Biochemist: The target is coproporphyrinogen III oxidase from Fusobacterium, possibly just one domain of it. Its sequence is: MNVEFGIFGEKEFIEIDENLYKYIFDSLKWANSYYNKKMTVKGINLKGDTYFDKNGMEELRGIIKAWIEIFSYSPENFILYGDYNLEDNAYQENFFIKKNILSQLKELTEKIDEANLKNELLVCTIENY

The starting design is a 71-residue minibinder: SAASSRARTEELRDAERRHVAKLKAEKGSELTPDQRARVKRIEQVIDNPASDDDDLDEGYRAFRDILRALD

In silico complex, binder last:
Amino acid sequence: MNVEFGIFGEKEFIEIDENLYKYIFDSLKWANSYYNKKMTVKGINLKGDTYFDKNGMEELRGIIKAWIEIFSYSPENFILYGDYNLEDNAYQENFFIKKNILSQLKELTEKIDEANLKNELLVCTIENY
Amino acid sequence: SAASSRARTEELRDAERRHVAKLKAEKGSELTPDQRARVKRIEQVIDNPASDDDDLDEGYRAFRDILRALD
């Protein structure tokens, strides 16, 4: 799964770590967004592009800033638990480096601020299933 | 609501139209014949009032592919 954010009409998108995205995903459902008619008011499109206007970007920005604050308290190296793996009879252990996580989330807030200043939509793209 | 959904579809259509026009104005002379044909197909999707969000999403992806291919 490849999760990217960028400004509509621009070629440079930033990538968000798949396991980080999965960890924060439920909170992202609280931001207003636009995509196909089945899910046009909240969250991230699982099978394509999601568009955020000024209102949705502000909601998303607030959520991301909250995660930046939370992760600021983490050790430099840490584990977050993912899905339960029946084959291993254990939760998946996802390893993170604080500096990398904060850099990605800060890049996302910067992209949001840039899109807002340009009066452009923010786009989230999810590919590879 | 249907009115809200339709307004958002038109917002996406307008954004695509604006950016295709910008690409043509700024980089039109740099487009290959194949890329120009792709732009024409994207414009047909944008200008078709029956295009839905899925069609417009495909159009945006095709546009982004062209944009990434240009230096």
């Amino acid at each position: 799964m490849n999760v990217e954010f960028g400004i509509f009409g621009e070629k440079e998108f930033i990538e968000i770590d798949e396991n980080l995205y999965k960890y924060i995903f439920d909170s992202l459902k609280w931001a207003n967004s636009y995509y196909n008619k089945k899910m046009t008011v909240k969250g991230i499109n699982l099978k394509g592009d999601t568009y955020f206007d000024k209102n949705g970007m502000e909601e998303l920005r607030g959520i991301i800033k909250a995660w930046i604050e939370i992760f600021s308290y983490s050790p430099e190296n840490f584990i977050l638990y993912g899905d339960y793996n029946l084959e291993d009879n254990a939760y998946q252990e996802n390893f993170f480096i604080k500096k990398n996580i904060l850099s990605q989330l800060k890049e996302l807030t910067e992209k949001i601020d840039e899109a807002n200043l340009k009066n452009e939509l923010l786009v989230c793209t999810i590919e590879n299933y | 609501s249907a009115a809200s959904s339709r307004a958002r579809t038109e917002e996406l259509r307008d954004a695509e139209r604006r950016h295709v026009a910008k690409l043509k104005a700024e980089k039109g002379s740099e487009l290959t014949p194949d890329q120009r044909a792709r732009v024409k197909r994207i414009e047909q999707v944008i200008d078709n009032p029956a295009s839905d969000d899925d069609d417009l999403d495909e159009g945006y992806r095709a546009f982004r592919d062209i944009l990434r291919a240009l230096d």

What is the site like?

Structural biologist: It spans target strands bearing Asp49, Tyr51 and Val123, and loops bearing Phe8 to Lys11, Tyr34 to Lys37, Glu120 and Leu121. All the structures and binding outcomes here are computed, not measured. Each trial mutates the baseline, the best design so far, and is compared with it.

Biochemist: What happens to binding with asparagine in place of the binder's His19?

Structural biologist: Predicted binding gets weaker. The position is in helix 1, but neither version is placed reliably on the target, so no contact explains the loss.

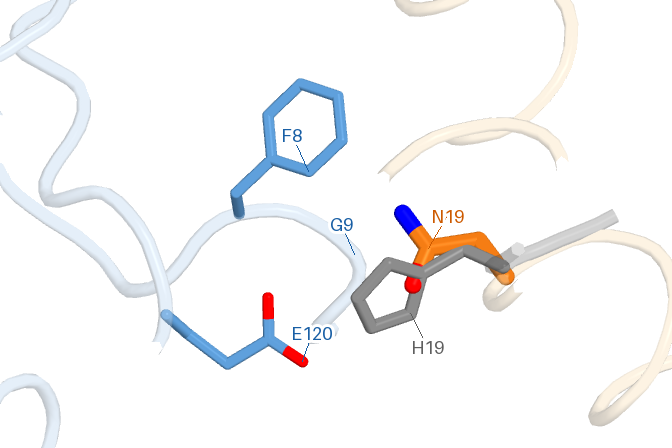
Asparagine (orange) in place of binder His19 (gray), with target Phe8, Gly9 and Glu120 in blue. Dashes in these pictures mark polar contacts in a single prediction; the text follows the consensus of the predictions, so the two can differ.

Biochemist: Tell me what lysine in place of Arg68 does to affinity.

Structural biologist: It leaves predicted affinity about the same. This helix 3 mutation keeps the positive charge, and the binder's placement stays uncertain.

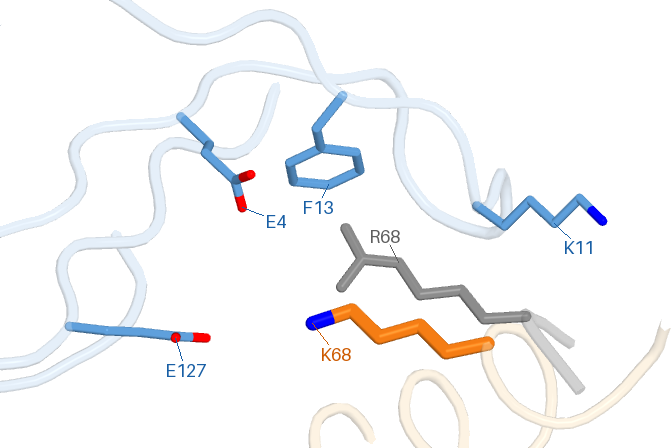
Lysine in place of binder Arg68, with target Glu4, Lys11, Phe13 and Glu127.

Biochemist: Could asparagine in place of Glu16 boost binding?

Structural biologist: No, binding is expected to stay roughly level. Asn16, in helix 1, is modelled against the target's Phe8, but that brings no clear advantage and Glu16 stays.

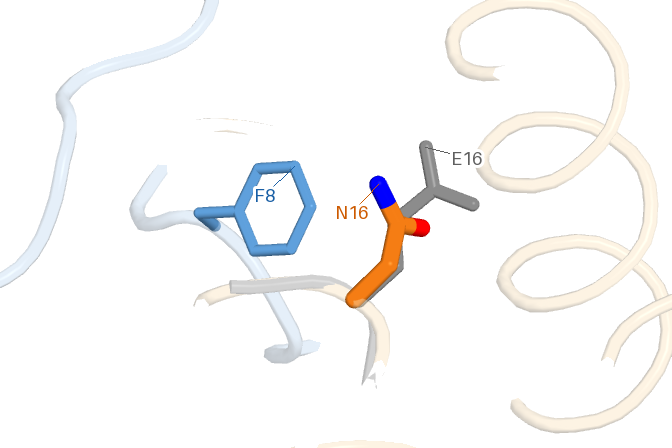
Asparagine in place of binder Glu16, with target Phe8.

Biochemist: Is binding better with arginine in place of Asp57, or not?

Structural biologist: No, it's predicted to be worse. This reverses a charge on helix 3, but without a dependable docking I can't name a cause.

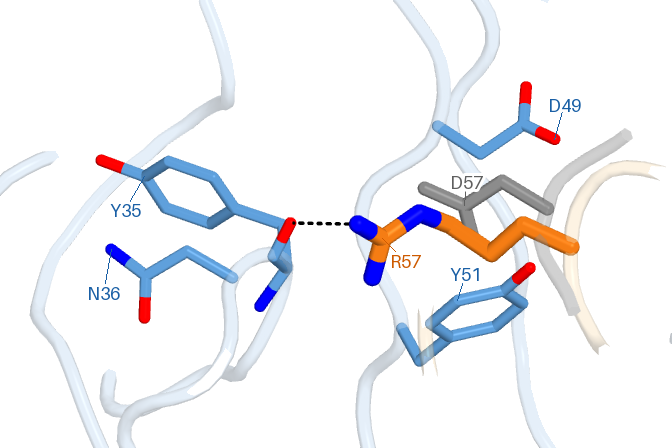
Arginine in place of binder Asp57, with target Tyr35, Asn36, Asp49 and Tyr51.

Biochemist: What would you anticipate from tyrosine in place of Asp57?

Structural biologist: A decline in predicted binding. Like arginine, tyrosine is much larger than aspartate, though the complex is too uncertain to blame crowding.

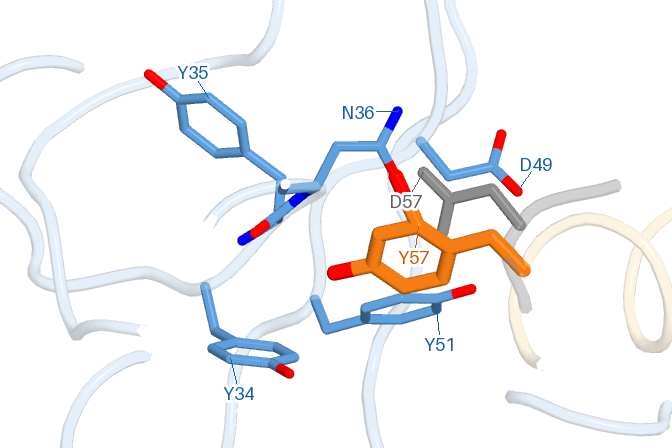
Tyrosine in place of binder Asp57, with target Tyr34, Tyr35, Asp49 and Tyr51.

Biochemist: What happens with tyrosine in place of Arg8 and proline in place of Leu67?

Structural biologist: Modelled binding weakens. Proline may disrupt helix 3, but I can't separate that from the helix 1 mutation, and there are no trustworthy contacts to consult.

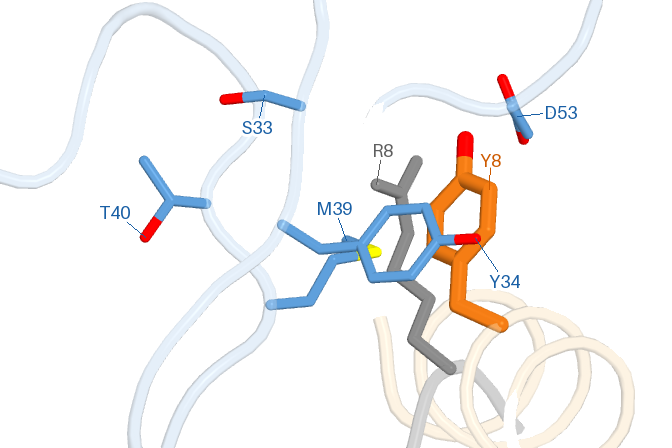
Tyrosine in place of binder Arg8, with target Tyr34, Met39 and Asp53.

Biochemist: Tell me what tyrosine in place of Arg61 does to affinity.

Structural biologist: It lowers predicted affinity. Helix 3 trades a positive charge for a ring, yet the binding geometry remains unsettled, as does the reason.

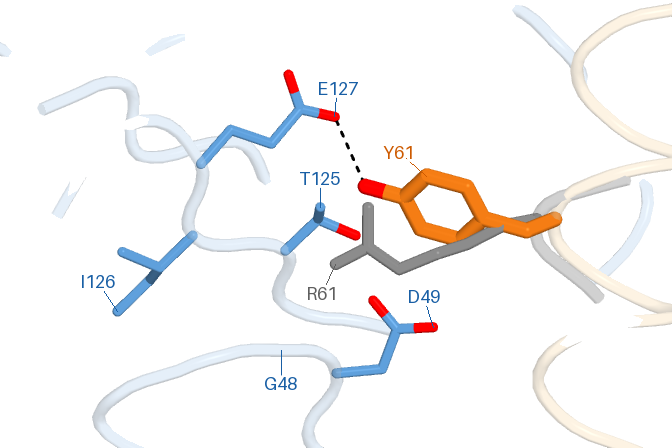
Tyrosine in place of binder Arg61, with target Asp49, Thr125 and Glu127.

Biochemist: Could tyrosine in place of His19, with glutamine in place of Arg38, boost binding?

Structural biologist: No, they're expected to reduce it. They sit in helices 1 and 2, and no reliable contacts implicate either. The starting design remains the baseline.

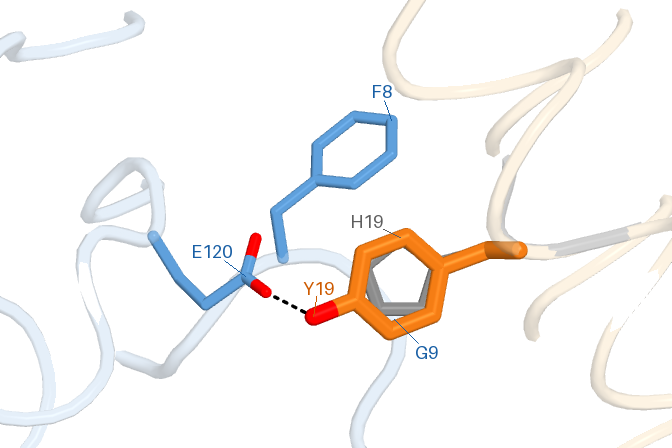
Tyrosine in place of binder His19, with target Phe8, Gly9 and Glu120.

Biochemist: Is binding better with phenylalanine in place of Arg8?

Structural biologist: Yes, far better in the prediction. The binder now has a defined placement, with its Phe8 against the target's Tyr34, Tyr51 and Leu121. A nonpolar ring probably suits that hydrophobic patch better than flexible, charged arginine does. This becomes the baseline.

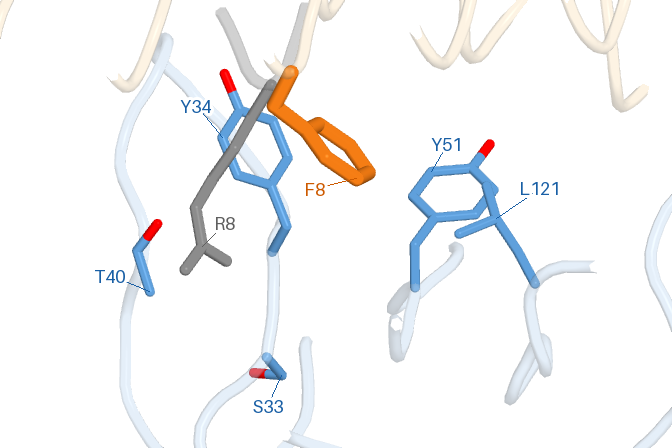
Phenylalanine in place of binder Arg8, with target Tyr34, Tyr51 and Leu121.

Biochemist: What would you anticipate from leucine in place of Asp53 and isoleucine in place of Leu67?

Structural biologist: A large improvement in predicted binding. On helix 3, the binder's Asp53 only grazes target Lys37 and Lys38, whereas Leu53 rests on target Tyr34 and Tyr35. Ile67 meets target Glu10 and Lys11, just as leucine does.

Elsewhere, binder His19 and Asp54 gain contact with target Glu120 and Asn36, respectively. However, binder Arg68 loses its salt bridge to target Glu4, and binder Glu11 nears the target's like-charged Asp53. Covering the tyrosines plausibly helps, but neither mutation is tested alone. Both carry forward.

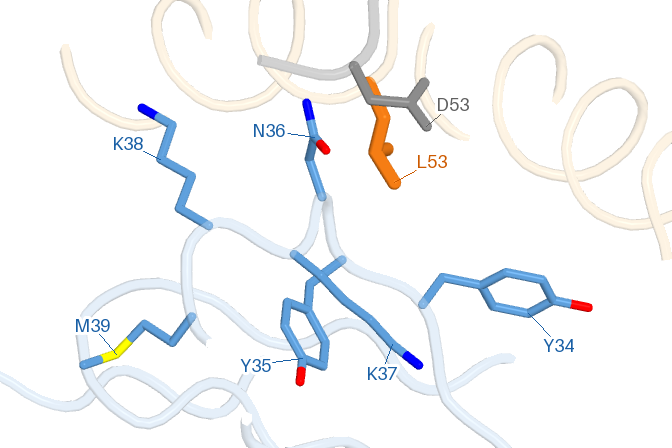
Leucine in place of binder Asp53, with target Tyr34, Tyr35, Lys37 and Lys38.

Biochemist: What happens if we go with serine in place of Asp57?

Structural biologist: Computed binding gets weaker. Serine keeps the packing and hydrogen bond with target Tyr51, but loses contact with target Asp49. Removing that like-charge pairing looks helpful, as do new bonds from binder Arg64 and Arg68 to target Thr125 and Glu4, so the contacts don't readily explain the result.

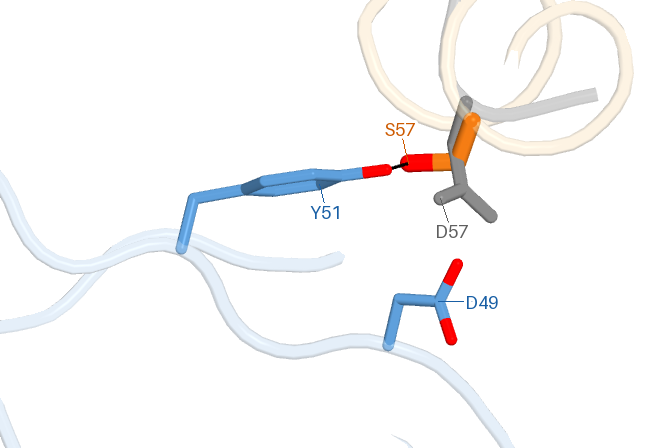
Serine in place of binder Asp57, with target Asp49 and Tyr51.

Biochemist: Tell me what aspartate in place of the binder's Phe8, plus tyrosine in place of Asp71, does to affinity.

Structural biologist: It lowers predicted affinity sharply. Asp8 touches target Tyr34 but loses Tyr51 and Leu121. At the binder's tail, Tyr71 has a backbone hydrogen bond to target Lys11 where aspartate has a salt bridge. Binder Arg64 also switches partners, while Phe63 and Arg68 lose contacts with the target's Gly9 to Lys11 loop. A short, charged group probably suits the hydrophobic patch poorly, though either mutation could contribute.

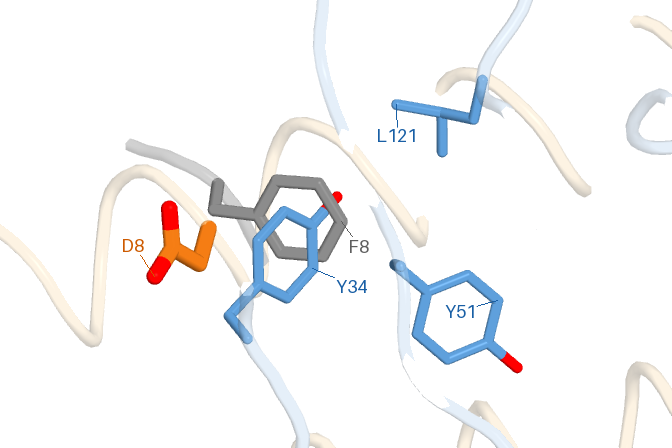
Aspartate in place of binder Phe8, with target Tyr34, Tyr51 and Leu121.

Biochemist: Could phenylalanine in place of Leu53 and glutamate in place of Arg68 boost binding?

Structural biologist: No, predicted binding stays about level. Phe53 keeps target Tyr34 and Tyr35 and also reaches Asn36, Met39 and Tyr51. Glu68 merely brushes target Lys11, losing arginine's hydrogen bond to that backbone. A gain and a loss may cancel, or neither may matter much. The baseline stands.

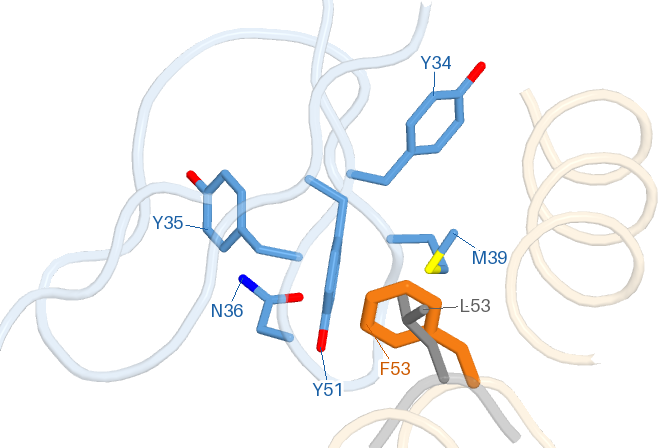
Phenylalanine in place of binder Leu53, with target Tyr34, Tyr35, Met39 and Tyr51.

Biochemist: Is binding better with tyrosine in place of the binder's Phe8, or not?

Structural biologist: No, it's modelled as worse. The ring lies against target Tyr34 and Met39, leaving Tyr51 and Leu121, and binder Leu53 loses target Tyr35. The polar hydroxyl may keep the ring from settling into the patch, and new hydrogen bonds elsewhere apparently don't compensate.

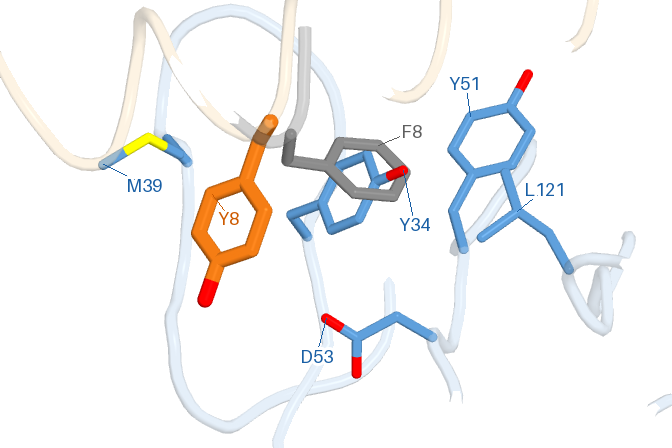
Tyrosine in place of binder Phe8, with target Tyr34, Met39, Tyr51 and Leu121.

Biochemist: What would you anticipate from leucine in place of the binder's Phe8?

Structural biologist: A steep decline in predicted binding. Leucine retains only target Tyr34. Being nonpolar seems insufficient, and spanning to target Tyr51 and Leu121 probably takes phenylalanine's longer, flat shape. Phenylalanine stays.

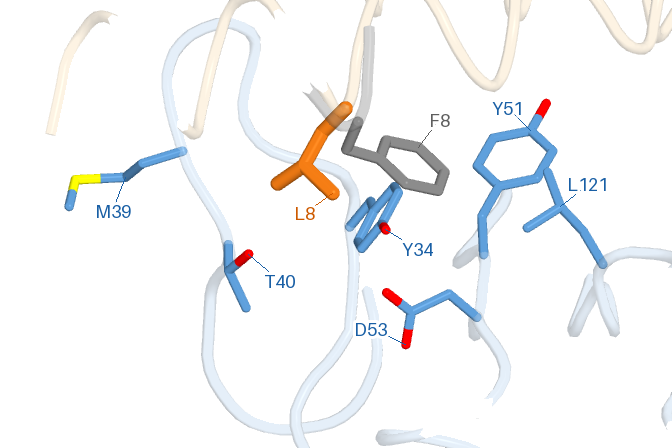
Leucine in place of binder Phe8, with target Tyr34, Tyr51 and Leu121.

Biochemist: What happens with leucine in place of Glu16?

Structural biologist: Predicted binding improves. Both side chains lie against the target's Phe8, but leucine presumably offers that ring a better nonpolar surface. Polar asparagine's lack of benefit fits this, albeit on a different baseline. Binder His19 also gains a hydrogen bond to target Phe8's backbone, and binder Arg68 settles against target Lys11. Leu16 joins the baseline.

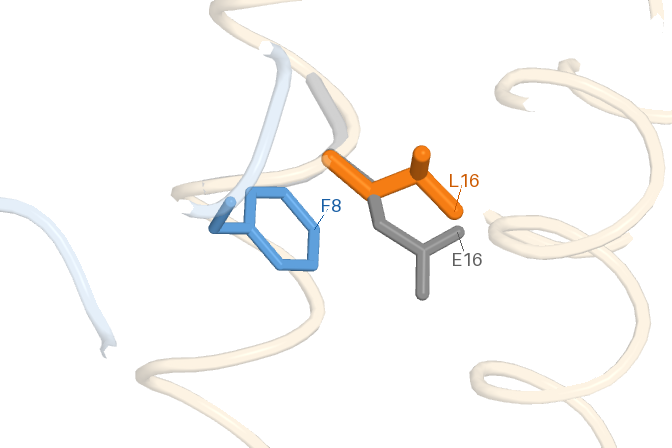
Leucine in place of binder Glu16, with target Phe8.

Biochemist: Tell me what phenylalanine in place of Tyr60 does to affinity.

Structural biologist: It lowers computed affinity. This helix 3 ring still contacts target Phe8, Tyr51 and Val123, but without the hydroxyl it loses a hydrogen bond to target Gly9's backbone. That bond may help position the binder, since other contacts shift too: binder Arg64 trades target Asp49 for Glu4, and binder Arg68 loses its bond to target Lys11's backbone. Tyr60 stays.

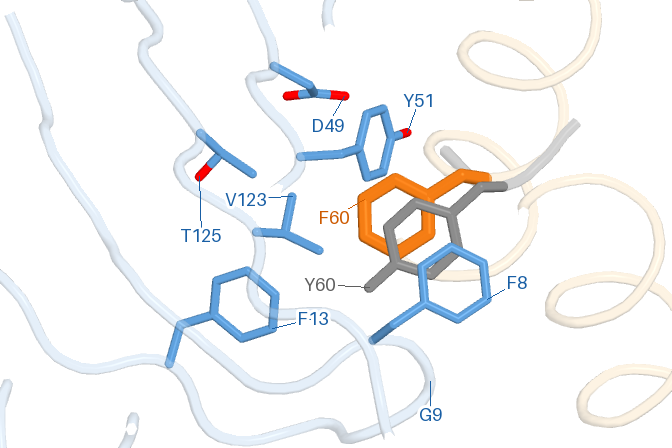
Phenylalanine in place of binder Tyr60, with target Phe8, Gly9, Tyr51 and Val123.

Biochemist: Which design comes out best overall?

Structural biologist: The one carrying Phe8, Leu16, Leu53 and Ile67. It is predicted to bind far better than the start, with a confidently modelled interface. Its sequence is: SAASSRAFTEELRDALRRHVAKLKAEKGSELTPDQRARVKRIEQVIDNPASDLDDLDEGYRAFRDIIRALD

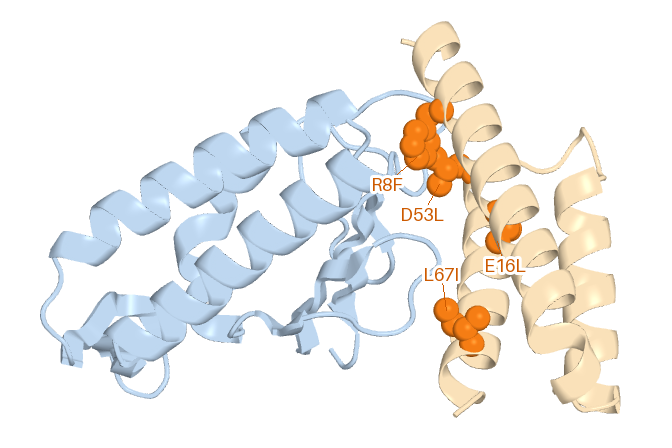
The final complex, with the target pale blue, the binder pale orange and side chains that differ from the start as orange spheres.

Biochemist: So what does this target want from a binder?

Structural biologist: The predictions favor nonpolar packing from helices 1 and 3. The clearest preference is phenylalanine at binder position 8, spanning target Tyr34, Tyr51 and Leu121. Leucine at 16 suits the target's Phe8, and tyrosine at 60 supplies both a ring and a hydrogen bond to the target backbone. Binder Leu53, on the target's tyrosine loop, and Ile67 are supported only as a pair. Around these, binder Arg18 and His19 engage target Glu120, and binder Arg64 pairs with target Asp49.

The predictions also favor keeping His19, Arg61 and Asp57 in the binder, despite that aspartate's acidic neighbor on the target. They argue against a smaller or more polar replacement for binder Phe8, and against removing the hydroxyl from binder Tyr60.